# Mutating a minibinder against the AbiEi antitoxin C-terminal domain-containing protein from Propionibacteriaceae

Target: MSSSTFPDIPGQRGFATTQQLLKAGASVSHLQHLVRVGRRPLRTVYSRAPGPWSDADLLLAATLWAGPRSIVTGVHALHLHGFAQGHDAPPVATLLVPQTCRTRMRAAGYETLRTKRLPRAVMIQDVRAAPIERALADAMRLRQLTDHQLRGICLAALQNRRTTADRVTREIECGRPNADGGMVRAVLDYRRGAWSVPEAQLAAAVREHPTLPAMLLNPRLTTTDDKLIGKPDGFFPDAGVVVQVHSRQFHEGHDEVEGDRWASTVDRDLDYQTYGMVVVPVTPATIRDDLPRYVDRLSAVVRPRLGWQSGRVLVG

Starting binder: MISYEDLSLDVVLDLAEVLRQFIKEGRYRPEDLNEEQREVLRIYDQIRDERGEEGLRELYRKIFGDW

Predicted structure:
Amino acid sequence: MSSSTFPDIPGQRGFATTQQLLKAGASVSHLQHLVRVGRRPLRTVYSRAPGPWSDADLLLAATLWAGPRSIVTGVHALHLHGFAQGHDAPPVATLLVPQTCRTRMRAAGYETLRTKRLPRAVMIQDVRAAPIERALADAMRLRQLTDHQLRGICLAALQNRRTTADRVTREIECGRPNADGGMVRAVLDYRRGAWSVPEAQLAAAVREHPTLPAMLLNPRLTTTDDKLIGKPDGFFPDAGVVVQVHSRQFHEGHDEVEGDRWASTVDRDLDYQTYGMVVVPVTPATIRDDLPRYVDRLSAVVRPRLGWQSGRVLVG
Amino acid sequence: MISYEDLSLDVVLDLAEVLRQFIKEGRYRPEDLNEEQREVLRIYDQIRDERGEEGLRELYRKIFGDW
């Protein structure tokens, strides 16, 4: 394809709409050729390069399809924000559009939702995404996440200062009372002083580390036939590394419940390892007192394993 | 000139909508269209004549979703 007829538009990562291609002088035969060779991932949106495209690339294409004011929301926006819950049954991606949008649009795997309250977008990988609190509320209303998942994500976001209790409360109040039970519980947990979740502190340090790739938080790991392996605190899919934050509530006392919990932890760690994953533990005390050194050591485990592939472990 | 046998209906309908909007906005004049663009609009007009406005709207909905 001639590079002079496929524009390189900033922030579109090699995608262009039909309108943009025509303005750039693309011929009808050229557009038909792109369709035939699989360079149209979505009707009205073309790519300079062949697929496959990443999930974030496809969400970018969806925003071009839905229009310049469209905003990805719900669980797909939460995935862009780095929360991995809900991968096991990904729903249709929902894009918020202004109420003045005259036609609700639908395509395979994507739909628009008109709103009188179009939020200010957060730009992630060139995708316009809803703020975390709006994405959570929309995921709840669209039934994309359970109350447990909503509670965990919301609490982690509050503790990591990715949102505020006021913002979350405002989104709850824009919906029906009691419809957002997980989000309500998360605000209550946060206000009671349960805000220093070590997992959240670890996640922030990993995100800021110069050599570590993205770590998934609380992902669901399954076999190829959809049997649960586990839901670790952190997971590096590119390296097959599980991070487990272990409470130091230990066996110094003679607690039979604690003993059973330790045995379950050992069994779970063994399960991960039977699938070729490495388990790297950390304590809340280390997170509080020695986090930079721990994360450097974590990098030393993760980096040699980059390129890890498992035919038996799925995230989702 | 493109072959009609190779012409994808959804490309024709998409292009026709864009070309018609460009003419409406004054960005293009009808006499300034090239042969391929005129052919797209001719096919669009033929479809509209055969199916009527409501039939055309249903075709857009079928191909592009809620339109």
């Amino acid at each position: 394809m001639s590079s002079s007829t496929f524009p390189d538009i900033p922030g579109q990562r090699g995608f262009a709409t039909t309108q943009q291609l025509l303005k750039a002088g693309a011929s009808v035969s050229h557009l038909q050729h792109l369709v035939r060779v699989g360079r149209r991932p979505l009707r009205t949106v073309y790519s300079r390069a062949p697929g496959p495209w990443s999930d974030a690339d496809l969400l970018l294409a969806a925003t071009l399809w839905a229009g310049p004011r469209s905003i990805v929301t719900g669980v797909h926006a939460l995935h862009l924000h780095g929360f991995a819950q809900g991968h096991d049954a990904p729903p249709v991606a929902t894009l918020l559009v202004p109420q003045t949008c005259r036609t609700r649009m639908r395509a395979a795997g994507y739909e628009t939702l008109r709103t009188k309250r179009l939020p200010r977008a957060v730009m992630i990988q060139d995708v316009r995404a809803a703020p975390i609190e709006r994405a959570l509320a929309d995921a709840m209303r669209l039934r994309q996440l359970t109350d447990h998942q909503l509670r965990g994500i919301c609490l982690a976001a509050l503790q990591n200062r990715r949102t505020t209790a006021d913002r979350v409360t405002r989104e709850i109040e824009c919906g029906r009372p009691n419809a957002d039970g997980g989000m309500v519980r998360a605000v209550l947990d946060y206000r009671r002083g349960a805000w220093s979740v070590p997992e959240a502190q670890l996640a922030a340090a990993v995100r800021e580390h110069p050599t570590l790739p993205a770590m998934l938080l609380n992902p669901r790991l399954t076999t190829t036939d959809d049997k649960l392996i586990g839901k670790p605190d952190g997971f590096f899919p590119d390296a097959g590394v599980v991070v487990q934050v272990h409470s130091r509530q230990f066996h110094e006392g003679h607690d039979e419940v604690e003993g059973d919990r330790w045995a379950s932890t050992v069994d779970r760690d063994l399960d991960y390892q039977t699938y070729g994953m490495v388990v790297v533990p950390v304590t809340p005390a280390t997170i509080r007192d020695d986090l930079p050194r721990y994360v450097d050591r974590l990098s030393a485990v993760v980096r040699p394993r980059l390129g890890w592939q498992s035919g038996r472990v799925l995230v989702g | 000139m493109i072959s009609y046998e190779d012409l994808s209906l959804d490309v024709v309908l998409d292009l026709a909508e864009v070309l018609r909007q460009f003419i409406k906005e004054g960005r293009y004049r009808p006499e300034d269209l090239n042969e391929e663009q005129r052919e797209v609009l001719r096919i669009y007009d033929q479809i509209r004549d055969e199916r009527g406005e409501e039939g055309l709207r249903e075709l857009y909905r079928k191909i592009f979703g809620d339109w």

All structures and binding changes here are computer predictions, not lab measurements.

## L to V at position 7, V to G at 11, E to R at 36

The starting binder is the first template, or running best. Its L7 and V11 rest against target Q32, while its E36 hydrogen-bonds to target S29 and the V28 backbone. The calculation strongly disfavors this mutant and finds no reliable pose. Glycine removes packing and tends to destabilize helices, but no single mutation can be blamed.

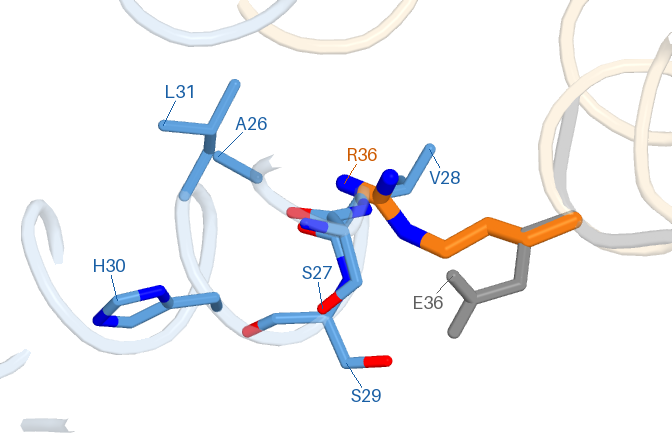
E to R at position 36, overlaid on the template's pose near target V28 and S29, with the old side chain gray, the new one orange and the target blue. These views use one predicted model apiece and draw its polar contacts as dashes; the text counts only contacts that most of the models share.

## E to L at position 36

Now only E36, the second helix's polar link to target V28 and S29, changes. The mutant is inferior by the score, and its placement is uncertain. Leucine's side chain cannot hydrogen-bond, which may matter in this template.

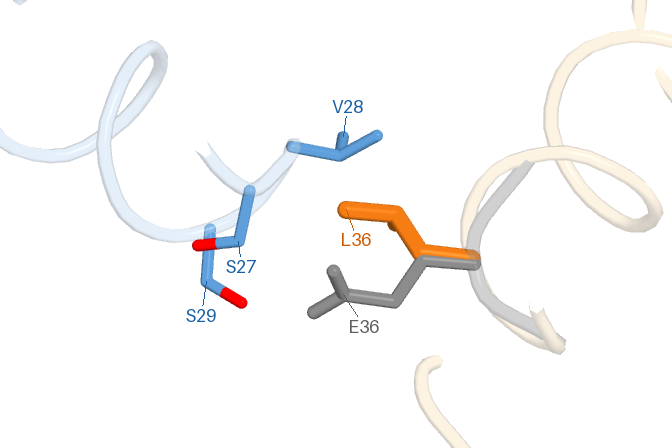
E to L at position 36, overlaid on the template's pose beside target S27, V28 and S29.

## L to I at position 15

Binder L15, in the first helix, nestles among target T18, L22, V28 and L31. The mutation is predicted to be very helpful and enters the template. I15 touches just V28 and L31, while binder S8 gains a hydrogen bond to target Q32. Isoleucine branches closer to the backbone and perhaps lets the helix seat better.

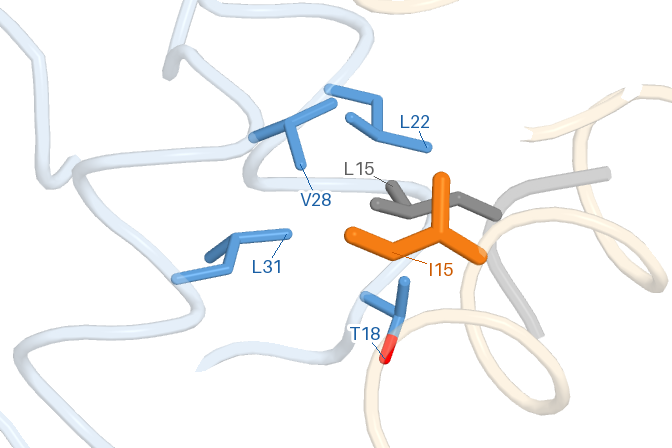
L to I at position 15, with target T18, L22, V28 and L31.

## S to R at position 8

Binder loop residue S8 hydrogen-bonds to target Q32 through both backbone and side chain. The score hardly moves, so the template stays. R8 keeps the backbone bond and lies against target Q32 and V35, apparently an even trade.

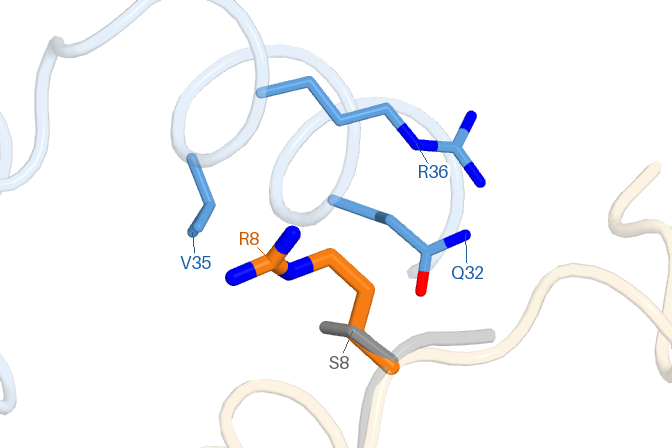
S to R at position 8, with target Q32, V35 and R36.

## E to Q at position 17, F to M at 22, N to D at 34

Binder E17 grazes target R43, F22 leans on target Q19 and L22, and N34 makes no lasting contact. The calculation favors this mutant, which becomes the template. Q17 hydrogen-bonds to R43, M22 meets target Q19 and K23, and D34 stays uninvolved. Binder D14 also gains a salt bridge to target R40. The added polar contacts may explain the gain, but the mutations share the credit.

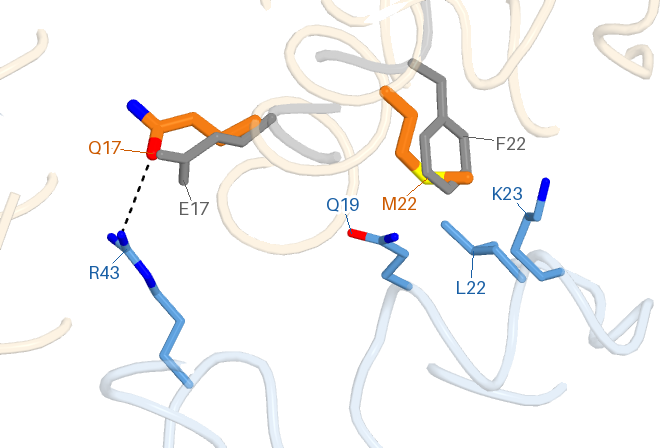
F to M at position 22 and E to Q at 17, with target Q19, L22, K23 and R43.

## Q to M at position 37

Binder Q37, in the second helix, only brushes target L22 and V28. The mutation is predicted to be harmless, but is not kept. M37 skims those residues and target A26, probably burying too little surface to matter.

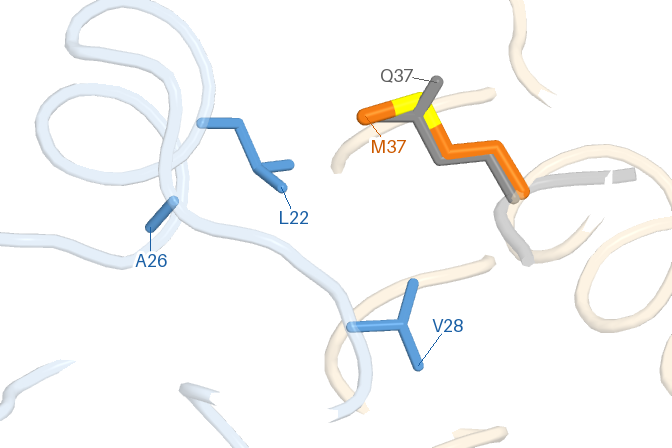
Q to M at position 37, with target L22, A26 and V28.

## D to W at position 10

Binder D10, in the first helix, forms a salt bridge with target R40. By the score, tryptophan is inferior. It covers target V35 and R40, but binder D14 loses its packing on target R43. The extra bulk seems a poor substitute for charge pairing.

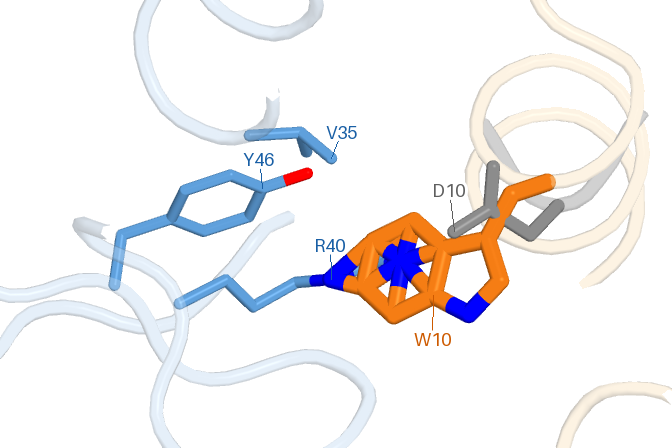
D to W at position 10, with target V35, R40 and Y46.

## L to Q at position 7, D to L at 10, V to L at 11

Binder L7 lightly touches target V28 and Q32, D10 pairs with target R40, and V11 sits on target Q32 and V35. The combination is predicted to be very harmful. L11 keeps those neighbors, but Q7 and L10 find no steady partner. The backbone bonds from binder D6 and S8 to Q32 disappear, as does binder D14's bridge to R40, suggesting that this end of the interface loosens.

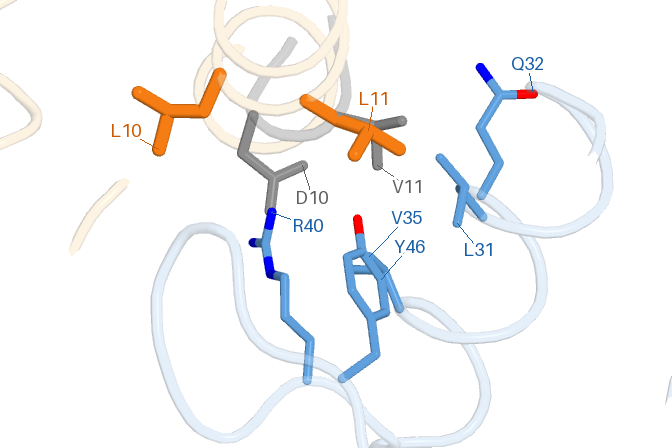
V to L at position 11 and D to L at 10, with target Q32, V35 and R40.

## S to R at position 8, Y to M at 28, D to E at 66

Binder S8 bonds to target Q32 through its backbone, and Y28 has no stable contact. In the tail, D66 pairs with target R43 and touches target R106. This mutant is superior by the score and takes over as template. R8 adds packing on Q32, while M28 finds no partner. E66 keeps the old contacts, reaches target A107 and hydrogen-bonds to target W65. Glutamate's longer reach is a plausible cause, since R8 alone was neutral earlier, though M28 may contribute.

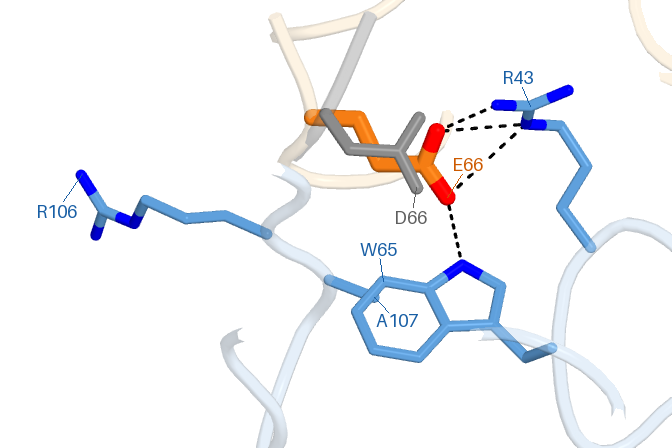
D to E at position 66, with target R43, W65, R106 and A107.

## K to H at position 24, V to G at 40, E to K at 66

Binder K24 lies near the similarly charged target R102, V40 packs against target V28, and E66 pairs with target R43. The mutant is far inferior by the score, with no trustworthy pose. Losing the valine's packing and bringing lysine toward arginines are both reasonable suspects.

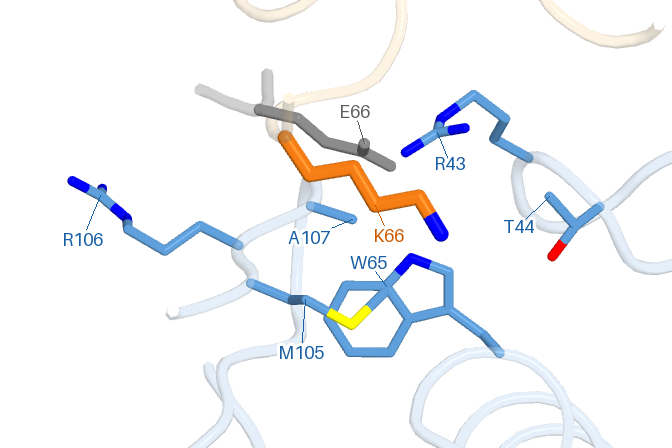
E to K at position 66, overlaid on the template's pose near target R43, W65 and R106.

## D to I at position 6, L to N at 7, Q to L at 17

The backbone of binder D6 bonds to target Q32, L7 grazes target V28 and Q32, and Q17 bonds to target R43. The calculation is indifferent, and the template stands. I6 packs on V28, N7 takes over bonding to Q32, and L17 merely brushes R43. Gains and losses may cancel.

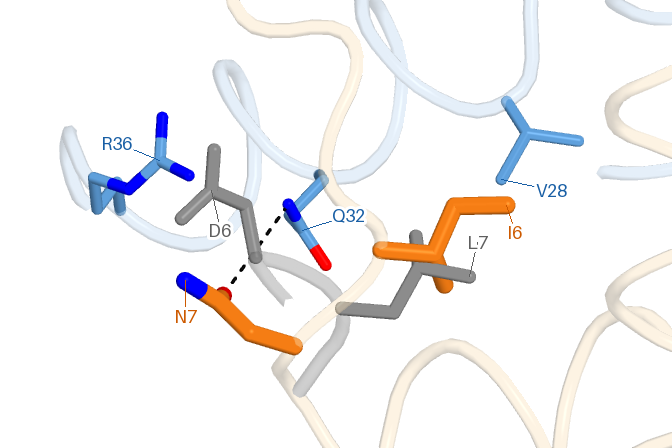
L to N at position 7 and D to I at 6, with target V28, Q32 and R36.

## D to E at position 10, E to S at 36, E to R at 66

Binder D10 and E66 pair with target R40 and R43 respectively, while E36 bonds to target V28 and S29. These mutations are heavily disfavored by the calculation. The pose shifts: E10 bridges both arginines, S36 only packs on V28, and R66 moves to target M105. Binder D14 and Q17 lose contacts with R43. Charge reversal in the tail may drive this, but it is not tested alone.

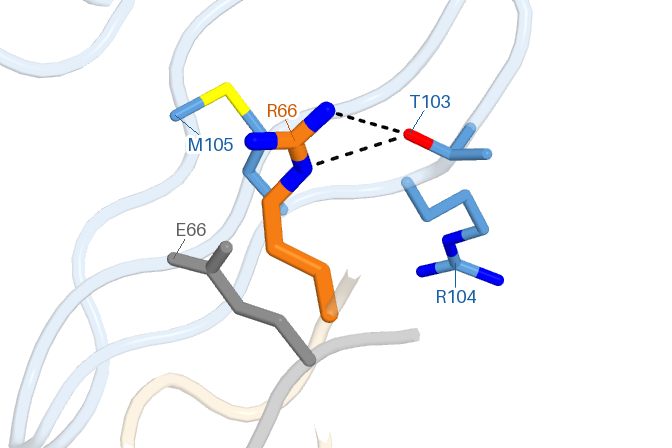
E to R at position 66, with the old binder overlaid on the new pose near target T103, R104 and M105.

## R to S at position 8, I to V at 15, E to P at 35

Binder R8 contacts target Q32, I15 packs against target V28 and L31, and E35 has no regular partner. The set is predicted to be harmless but no help, so it is dropped. S8 hydrogen-bonds to Q32, V15 retains only V28, and P35 stays clear of the target. Valine shares isoleucine's early branching, which may be why it is tolerated.

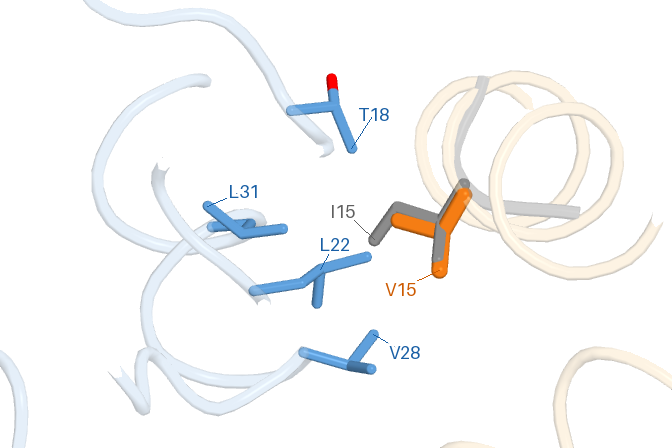
I to V at position 15, with target T18, L22, V28 and L31.

## V to F at position 40

Binder V40, in the second helix, rests on target V28. Phenylalanine is predicted to be very harmful, and no dependable pose emerges. The ring is probably too large for this space.

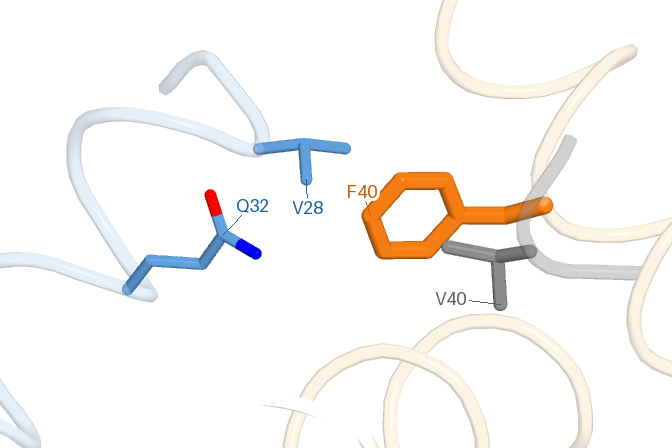
V to F at position 40, with target V28 and Q32.

## V to A at position 18

Binder V18, in the first helix, touches target T18 and Q19. The calculation favors alanine, and the template adopts it. A18 touches only T18, but binder I15 now reaches target L22, D14 forms a salt bridge with target R43, and R27 hydrogen-bonds to Q19. A smaller side chain may let the helix settle closer.

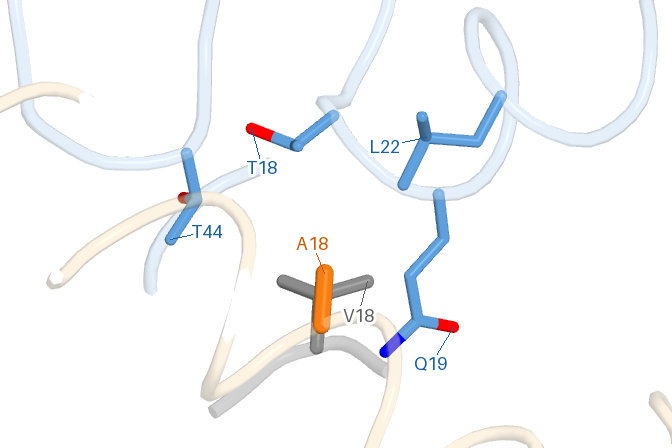
V to A at position 18, with target T18, Q19, L22 and T44.

## E to R at position 36

Binder E36 still bonds to target S29 and the V28 backbone. The score is essentially unchanged, and glutamate stays. R36 packs on V28 without either bond, so they look dispensable in this template. The contacts do not explain why leucine fared worse earlier, though both polarity and template differ.

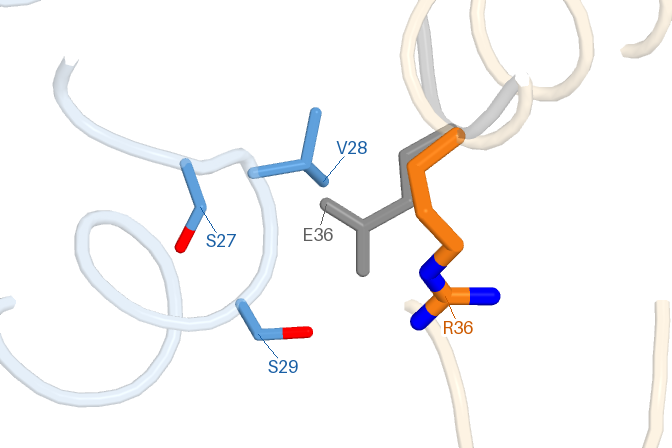
E to R at position 36, with target S27, V28 and S29.

## L to E at position 9, V to T at 11, F to Y at 64

Binder L9 has no persistent contact, V11 packs against target Q32 and V35, and F64, in the third helix, lies on target R43. The mutant is much inferior by the score. E9 remains unengaged and Y64 stays on R43, but T11 trades its packing for a hydrogen bond to target R40. Binder R8 loses its backbone bond to Q32, and D14 its bonds to target R43 and T44. Polarity at position 11 is a likely, unproven cause.

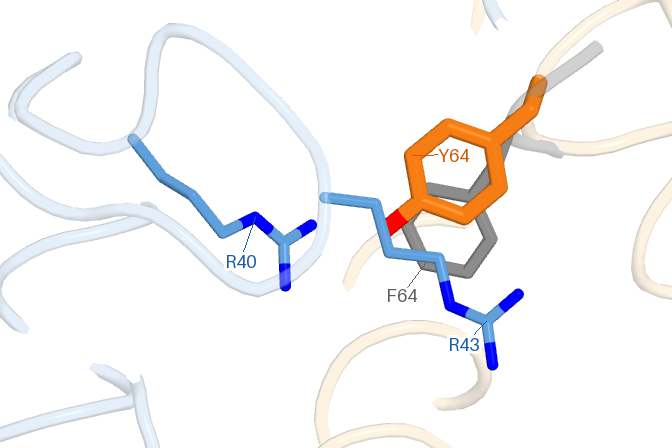
F to Y at position 64, with target R40 and R43.

## What the target wants

The best design, far superior to the start by the score, carries R8, I15, Q17, A18, M22, M28, D34 and E66.

Final binder: MISYEDLRLDVVLDIAQALRQMIKEGRMRPEDLDEEQREVLRIYDQIRDERGEEGLRELYRKIFGEW

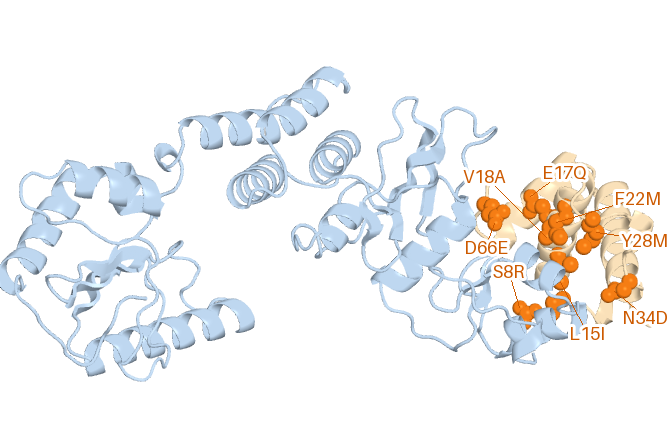
The final complex, with the target pale blue, the binder pale orange and the mutated side chains as orange spheres.

The predictions favor modest nonpolar side chains at the center: isoleucine at binder position 15 against target L22, V28 and L31, alanine at 18 against target T18, and valine at 40 against target V28. Valine at 11 covers target Q32 and V35, and every mutant replacing it fares far worse, though always with other mutations present.

Around that center, the favored designs meet the target's arginines with acids. Binder D10 pairs with R40, while D14 and E66 pair with R43, supported by Q17 and F64. Binder D14 also hydrogen-bonds to target T18, T44 and Y46. The binder loop at positions 6 to 8 holds target Q32 mainly through its backbone and tolerates varied side chains. Position 36 accepts glutamate or, in the final design, arginine.

The calculations argue against a large ring at 40, tryptophan in place of the acid at 10, and leucine at 36, at least in the starting binder. On evidence from combined mutations only, they also discourage glycine at 11 or 40 and positive charge at 66.